Designing a nanobody against a cysteine-rich secretory family protein

The target was a cysteine-rich secretory family protein from Anseongella ginsenosidimutans, possibly a single domain of it. The site spanned two helical stretches, their adjoining loops and part of a strand.

Target sequence: MEQQVVQLVNKYRRSKGLSPLRTDPAMQQEAERHSLNMARGRIPLSHNGFEGRIRNVREKTGVKGRSGENVAEGYKTAREVVDAWIRSPGHRKHMLGAFDLTGVGIVRSRNGNLYFTQLFIAVKYNSK

Starting nanobody: EVQLVESGGGLVQAGGSLRLSCVASGITSLSPRMAWYRQPPGNERDWVATILGERTGYADSVKGRFTVSRDNAKNTLYLQMNSLEPEDTATYYCWDQEYQIWGQGTLVTVSS

Folding the sequences together gives this model.
Amino acid sequence: MEQQVVQLVNKYRRSKGLSPLRTDPAMQQEAERHSLNMARGRIPLSHNGFEGRIRNVREKTGVKGRSGENVAEGYKTAREVVDAWIRSPGHRKHMLGAFDLTGVGIVRSRNGNLYFTQLFIAVKYNSK
Amino acid sequence: EVQLVESGGGLVQAGGSLRLSCVASGITSLSPRMAWYRQPPGNERDWVATILGERTGYADSVKGRFTVSRDNAKNTLYLQMNSLEPEDTATYYCWDQEYQIWGQGTLVTVSS
């Protein structure tokens, strides 16, 4: 399902003339950890801890560009969550952002509810 | 076809050293960003080290003991592992960000 989300996001980006996002294992692990925390009820559906997640991503990937995050809960398929993000201007902004790398984490709660996190980062080596 | 092949794993006593190699084939030069990950038995794959051009980064658990380097003439990424500890026991994988591929892994077992 995580790969399907990336594929659908990249299909949408291609339809807008944008380059595809490439997955990164460190970003996937950070996204999965956030989805796990929400699924376990440790935090609400939110961006809480985003700065820490991005700091970890930057350390592990070596890139320092702009970042973004989309979250969701309660969708049953990759198509449903991606369609919902497309309809939301704030989430759509990240999907069409000037990013290069991504990672998706999807975790099921005990009630069977899915939690989704997608991280985005731009590759920028000579940061300012 | 681009492939990564790790080697250099084996059984070593605690305090010992190993050097892992990751040979890239099907390319003319190594990608600027490559990384080492490891998967301890029964656990998730964990980040170990990244090389980006000449810059390097390390997980806190290996900092000062492990060194990542490359030989572009041989299309080879290295991981020098010193002062090995039993918790370093894992299958070690190299990752190429440009081609988004993993190697097959090489097993490192550190005995006490």

Numbering ran sequentially along each chain rather than by an antibody scheme. All structures and effects on binding came from prediction, not from experiments.

At the start, binder Trp95 and Trp102 rested on target Pro25, while binder Gln97 and Gln100 reached the loop around target Thr23. Binder Trp47 and Thr50 hydrogen-bonded to the backbone of target Lys60. Each trial made replacements in the incumbent, the best design so far.

Trial 1 changed Arg55 to Asp and Gln97 to Tyr, and was far inferior by the score. Asp might have relieved repulsion from target Lys64, but Tyr removed the amide that bonded to the backbone of target Thr23. No reliable pose emerged.

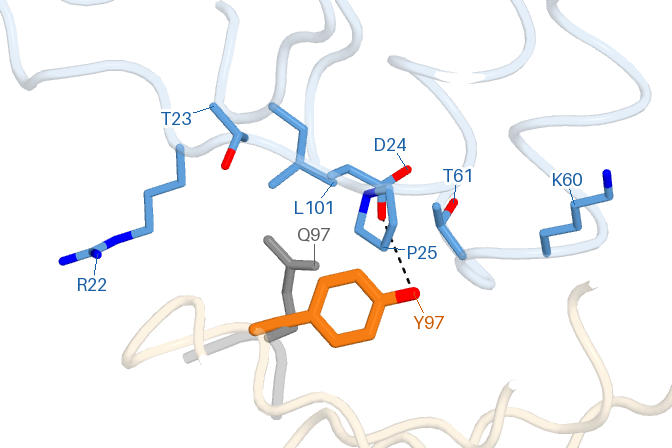
Gln97 to Tyr near target Thr23 and Asp24, with the old side chain gray, the new one orange and target residues blue. The close-ups each come from a single predicted structure, whose polar contacts are dashed; the description keeps to bonds found in a majority of the models.

Trial 2 combined Arg33 to His, Thr50 to Ile and Gln100 to Leu, and underperformed badly in silico. The complex could not be placed confidently. Ile and Leu lacked the polar groups that had bonded to target Lys60 and Thr23, a plausible cost.

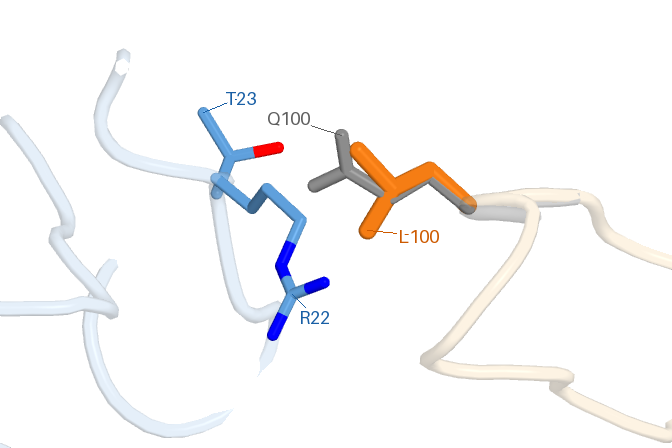
Gln100 to Leu, laid onto the earlier pose, beside target Arg22 and Thr23.

With Arg33 to Val and Glu98 to Ala, trial 3 was far inferior by the score. Arg33 had leaned on target Thr61, and Glu98 had grazed target Arg22. Shorter side chains may have lacked the reach, though the pose was too uncertain to tell.

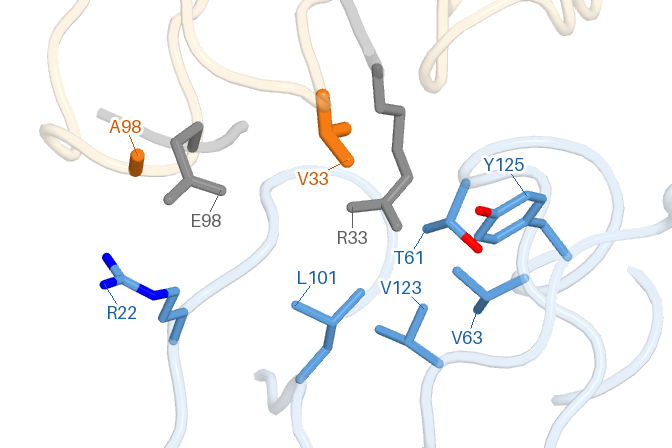
Arg33 to Val and Glu98 to Ala, with target Arg22, Thr61 and Val63.

Trial 4 tried Arg33 to Trp, Gln97 to Leu and Gln100 to His, and greatly underperformed in silico. Both amides bonding to target Thr23 were gone, and no dependable pose remained to separate their loss from the added bulk of Trp.

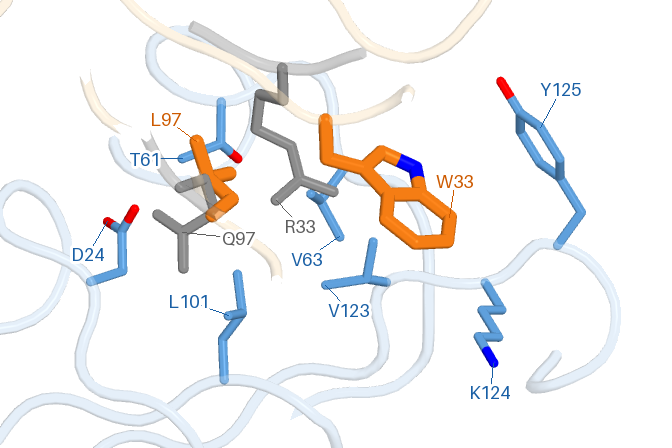
Gln97 to Leu and Arg33 to Trp, with target Asp24, Thr61 and Leu101.

Gln97 to Ser, Glu98 to Tyr and Gln100 to Asn made trial 5 inferior by the score. Ser97 and Tyr98 found no lasting partner, and Asn100 only brushed target Thr23. The hydrogen bonds there vanished, suggesting that polarity needed sufficient length.

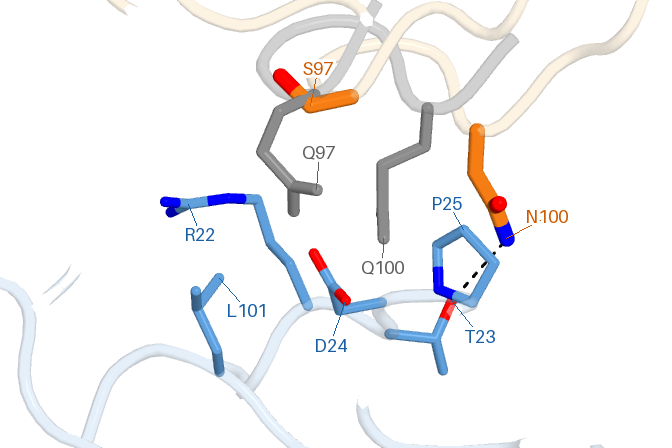
Gln100 to Asn and Gln97 to Ser, near target Arg22 and Thr23.

Trial 6 changed Pro32 to Ile and Tyr99 to His, and outperformed the incumbent in silico. Neither position touched the target steadily before or after, so direct contacts did not explain the gain. Both replacements were carried forward.

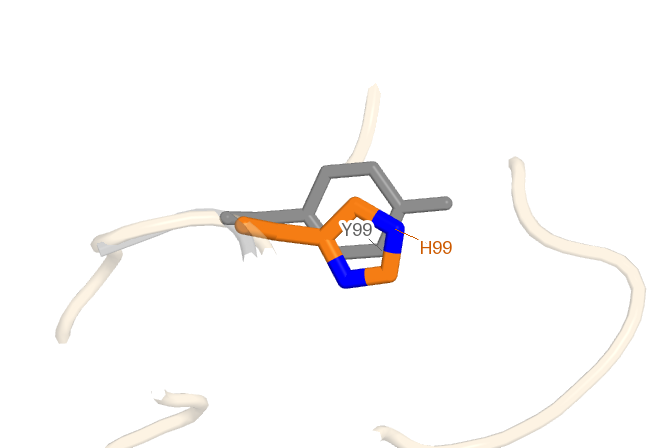
Tyr99 to His, with no target residue close enough to draw.

Trial 7, Arg33 to Thr with Glu98 to Leu, was far inferior by the score. In the new incumbent, Arg33 formed a salt bridge with target Asp24, and Glu98 another with target Arg22. The neutral replacements lost both, probably at a cost, and binder Gln97 traded its bond to target Thr23 for one to Asp24.

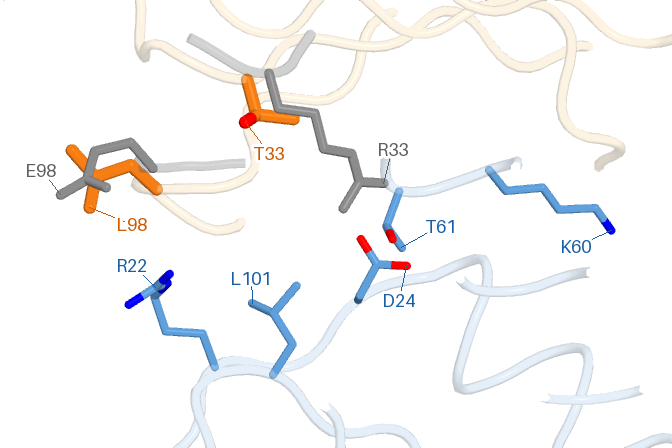
Arg33 to Thr and Glu98 to Leu, with target Arg22, Asp24 and Thr61.

In trial 8, Thr50 to Gly, Arg55 to Phe and Gln100 to Gly underperformed heavily in silico. The glycines removed side chains that had bonded to target Lys60 and Thr23, and may also have loosened the binder's backbone. The pose became unreliable.

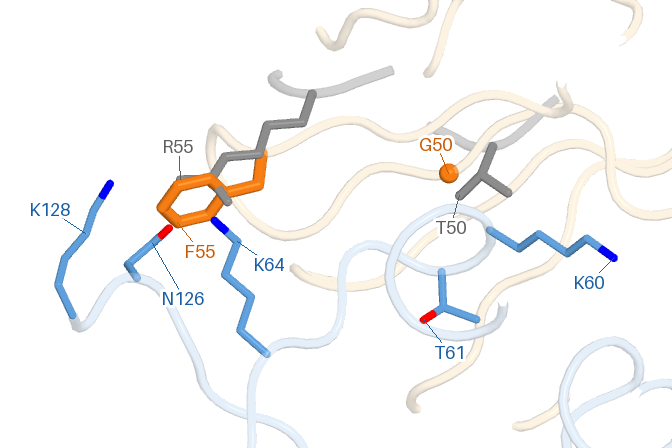
Arg55 to Phe and Thr50 to Gly, near target Lys60, Thr61 and Lys64.

Trial 9 brought Arg33 to Lys, Leu52 to Gly and Gln100 to Gly, and was far inferior by the score. Lys preserved the charge facing target Asp24, but the glycines gave up side chains lying against target Gly62 and Arg22. No trustworthy pose resulted.

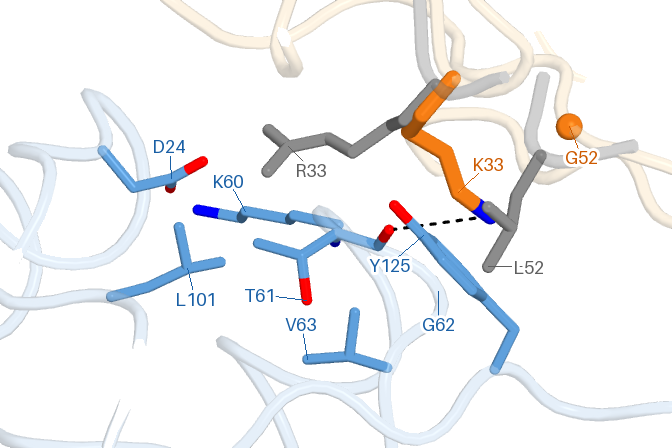
Arg33 to Lys and Leu52 to Gly, with target Asp24, Thr61 and Gly62.

Trial 10 combined Arg33 to Tyr, Arg55 to Tyr and Gly57 to Asn, and was superior by the score. Tyr33 exchanged the salt bridge for a hydrogen bond to target Asp24 while still resting on Thr61. Tyr55 removed a positive charge near target Lys64 and lay against Thr61 and Gly62, and both it and Asn57 bonded to the backbone of target Glu59. All three were kept, although this trial could not divide the credit.

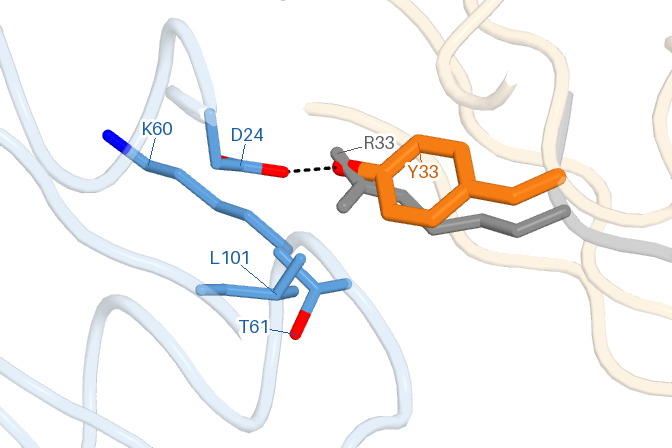
Arg33 to Tyr, with target Asp24, Lys60, Thr61 and Leu101.

Tyr33 to Asn, Trp95 to Phe and Gln97 to Glu left trial 11 far inferior by the score, without a credible pose. Trp95 had covered target Pro25, and Phe offered less surface. Glu, unlike Gln, could not ordinarily donate a hydrogen bond to the backbone of target Thr23.

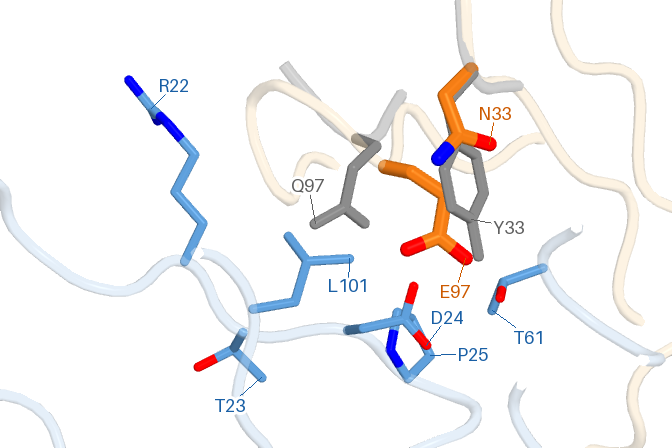
Gln97 to Glu and Tyr33 to Asn, laid onto the earlier pose, near target Thr23 and Asp24.

Trial 12 made Ile32 to Trp, Trp95 to Leu and Gln97 to Asn, and underperformed severely in silico. It added bulk near target Tyr125, removed the aromatic ring over Pro25 and shortened the amide reaching Thr23. Any of these might explain why no convincing pose appeared.

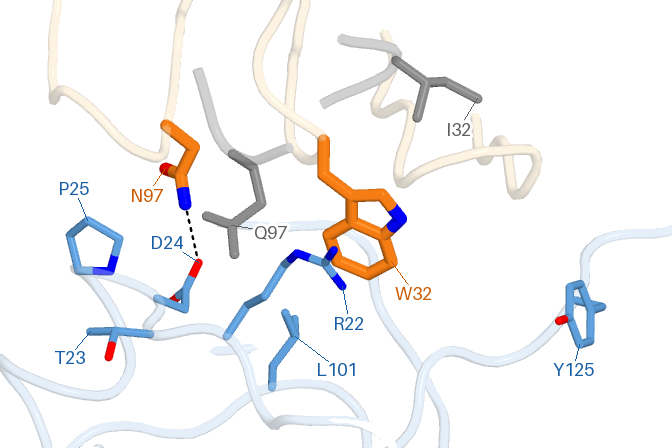
Gln97 to Asn and Ile32 to Trp, with target Thr23 and Tyr125.

Trial 13, Tyr33 to Thr with Tyr55 to Ile, underperformed in silico. The smaller side chains only skimmed the target, losing the hydrogen bonds to its Asp24 and Glu59. Binder Gln97 also let go of target Thr23.

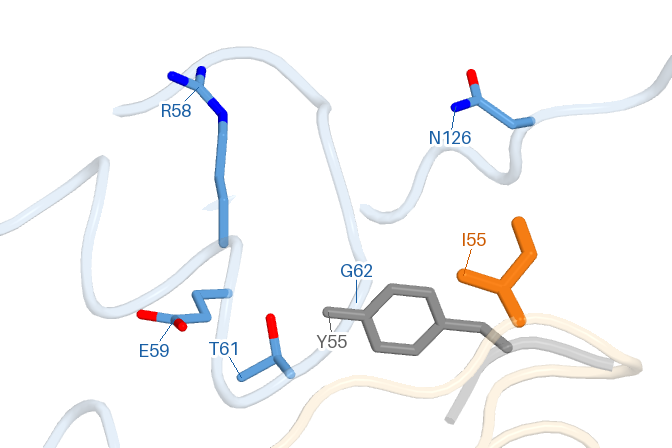
Tyr55 to Ile, near target Glu59, Thr61, Gly62 and Asn126.

Tyr33 to Phe, alone in trial 14, was far inferior by the score. The ring still lay against target Thr61 and added contacts with Val63 and Leu101, but the bond to Asp24 was lost. Since only a hydroxyl had been removed, that bond appeared to matter more than extra hydrophobic contact. The contacts did not explain why the drop exceeded that of trial 13, which also lacked the bond.

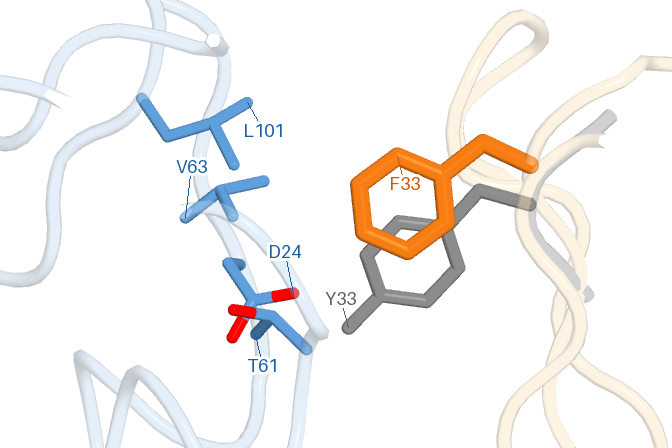
Tyr33 to Phe, with target Asp24, Thr61, Val63 and Leu101.

Trial 15 returned Tyr33 to Arg and Tyr55 to Arg, added Gln97 to Leu, and was inferior by the score. The pose shifted: Arg33 settled on target Val63 and Val123 instead of Asp24, while Leu97 left target Thr23 for Thr61. Nonpolar contacts apparently did not compensate for the lost hydrogen bonds.

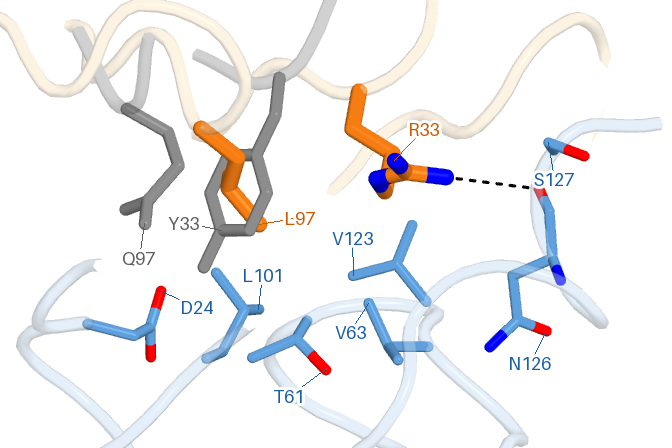
Tyr33 to Arg and Gln97 to Leu, with target Thr61, Val63 and Val123.

Trial 16 changed only Tyr55 to Asn and was about level by the score. Asn55 made no persistent contact, and binder Asn57 also lost its bond to target Glu59. These contacts therefore seemed dispensable, pointing toward Tyr33 as the more important tyrosine. The incumbent retained Tyr55.

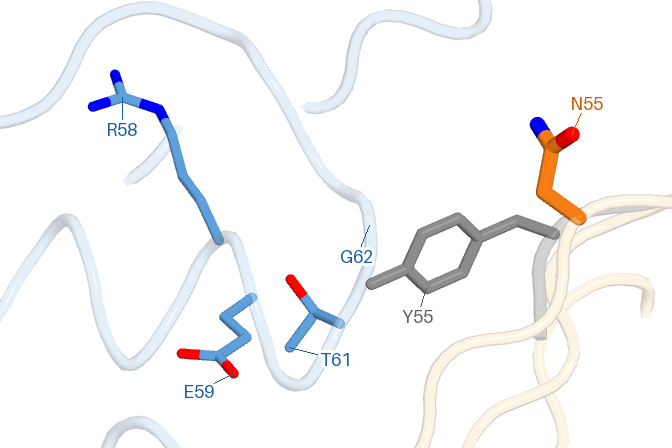
Tyr55 to Asn, near target Glu59, Thr61 and Gly62.

In trial 17, Tyr33 to Phe, Asn57 to Asp and Trp95 to Tyr greatly underperformed in silico. No secure pose was found. Phe33 had already been costly alone, so little could be concluded about the negative charge near target Glu59 or the smaller ring over Pro25.

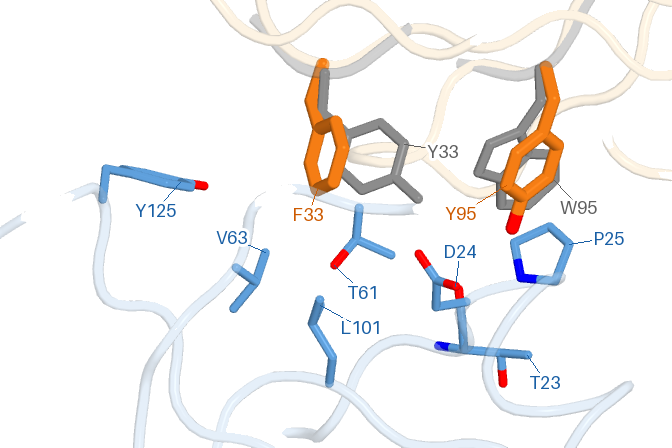
Tyr33 to Phe and Trp95 to Tyr, laid onto the earlier pose, with target Asp24 and Pro25.

Leu52 to Thr, alone in trial 18, outperformed the incumbent in silico and was kept. Thr preserved the contacts with target Gly62 and Tyr125 and added a hydrogen bond to the backbone of Thr61. Its hydroxyl probably satisfied an exposed backbone group that Leu could not.

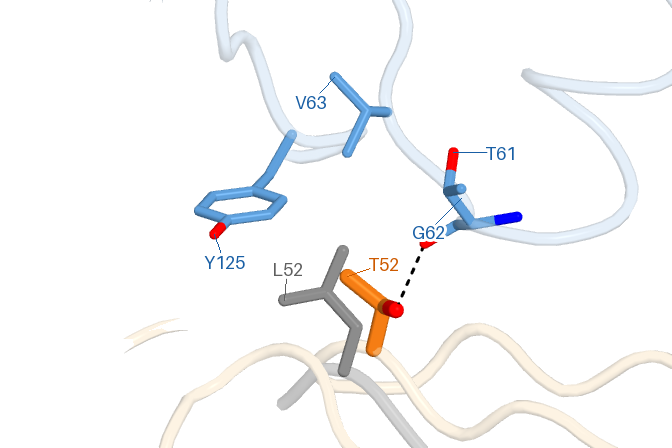
Leu52 to Thr, with target Thr61, Gly62, Val63 and Tyr125.

The best design overall carried Ile32, Tyr33, Thr52, Tyr55, Asn57 and His99. It was far superior to the start by the score, and its predicted interface was confident.

Final nanobody: EVQLVESGGGLVQAGGSLRLSCVASGITSLSIYMAWYRQPPGNERDWVATITGEYTNYADSVKGRFTVSRDNAKNTLYLQMNSLEPEDTATYYCWDQEHQIWGQGTLVTVSS

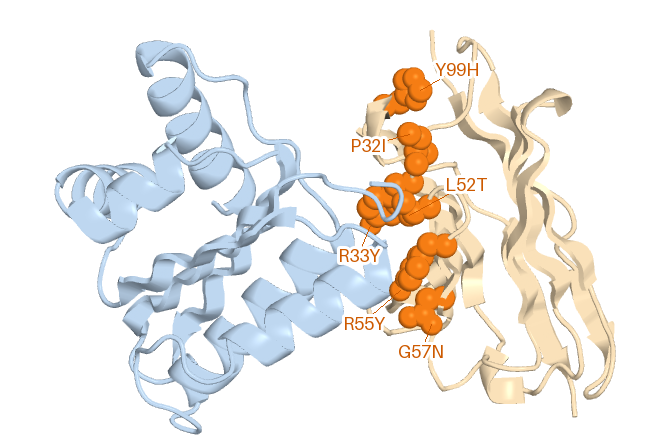
The final complex, with the target pale blue, the binder pale orange and side chains that differ from the start as orange spheres.

The predictions favored a binder that combined close fit with well-placed hydrogen bonds. The clearest evidence supported Tyr33, whose hydroxyl reached target Asp24, and small, polar Thr52 against the backbone of target Thr61. Position 55 accepted either Tyr or Asn, while Ile32 and His99 helped only as a tested pair.

The favored designs also kept Trp95 over target Pro25, long amides at positions 97 and 100 beside target Thr23, Glu98 near target Arg22, and Thr50 at target Lys60. These positions were changed only in combinations, so their individual importance remained less certain. Binder Tyr37, Arg45, Trp47 and Trp102 supplied framework contacts but went untested. Overall, the predictions argued against removing the Tyr33 hydroxyl, shortening the glutamines or shrinking Trp95, and against trading these hydrogen bonds for hydrophobic contact alone.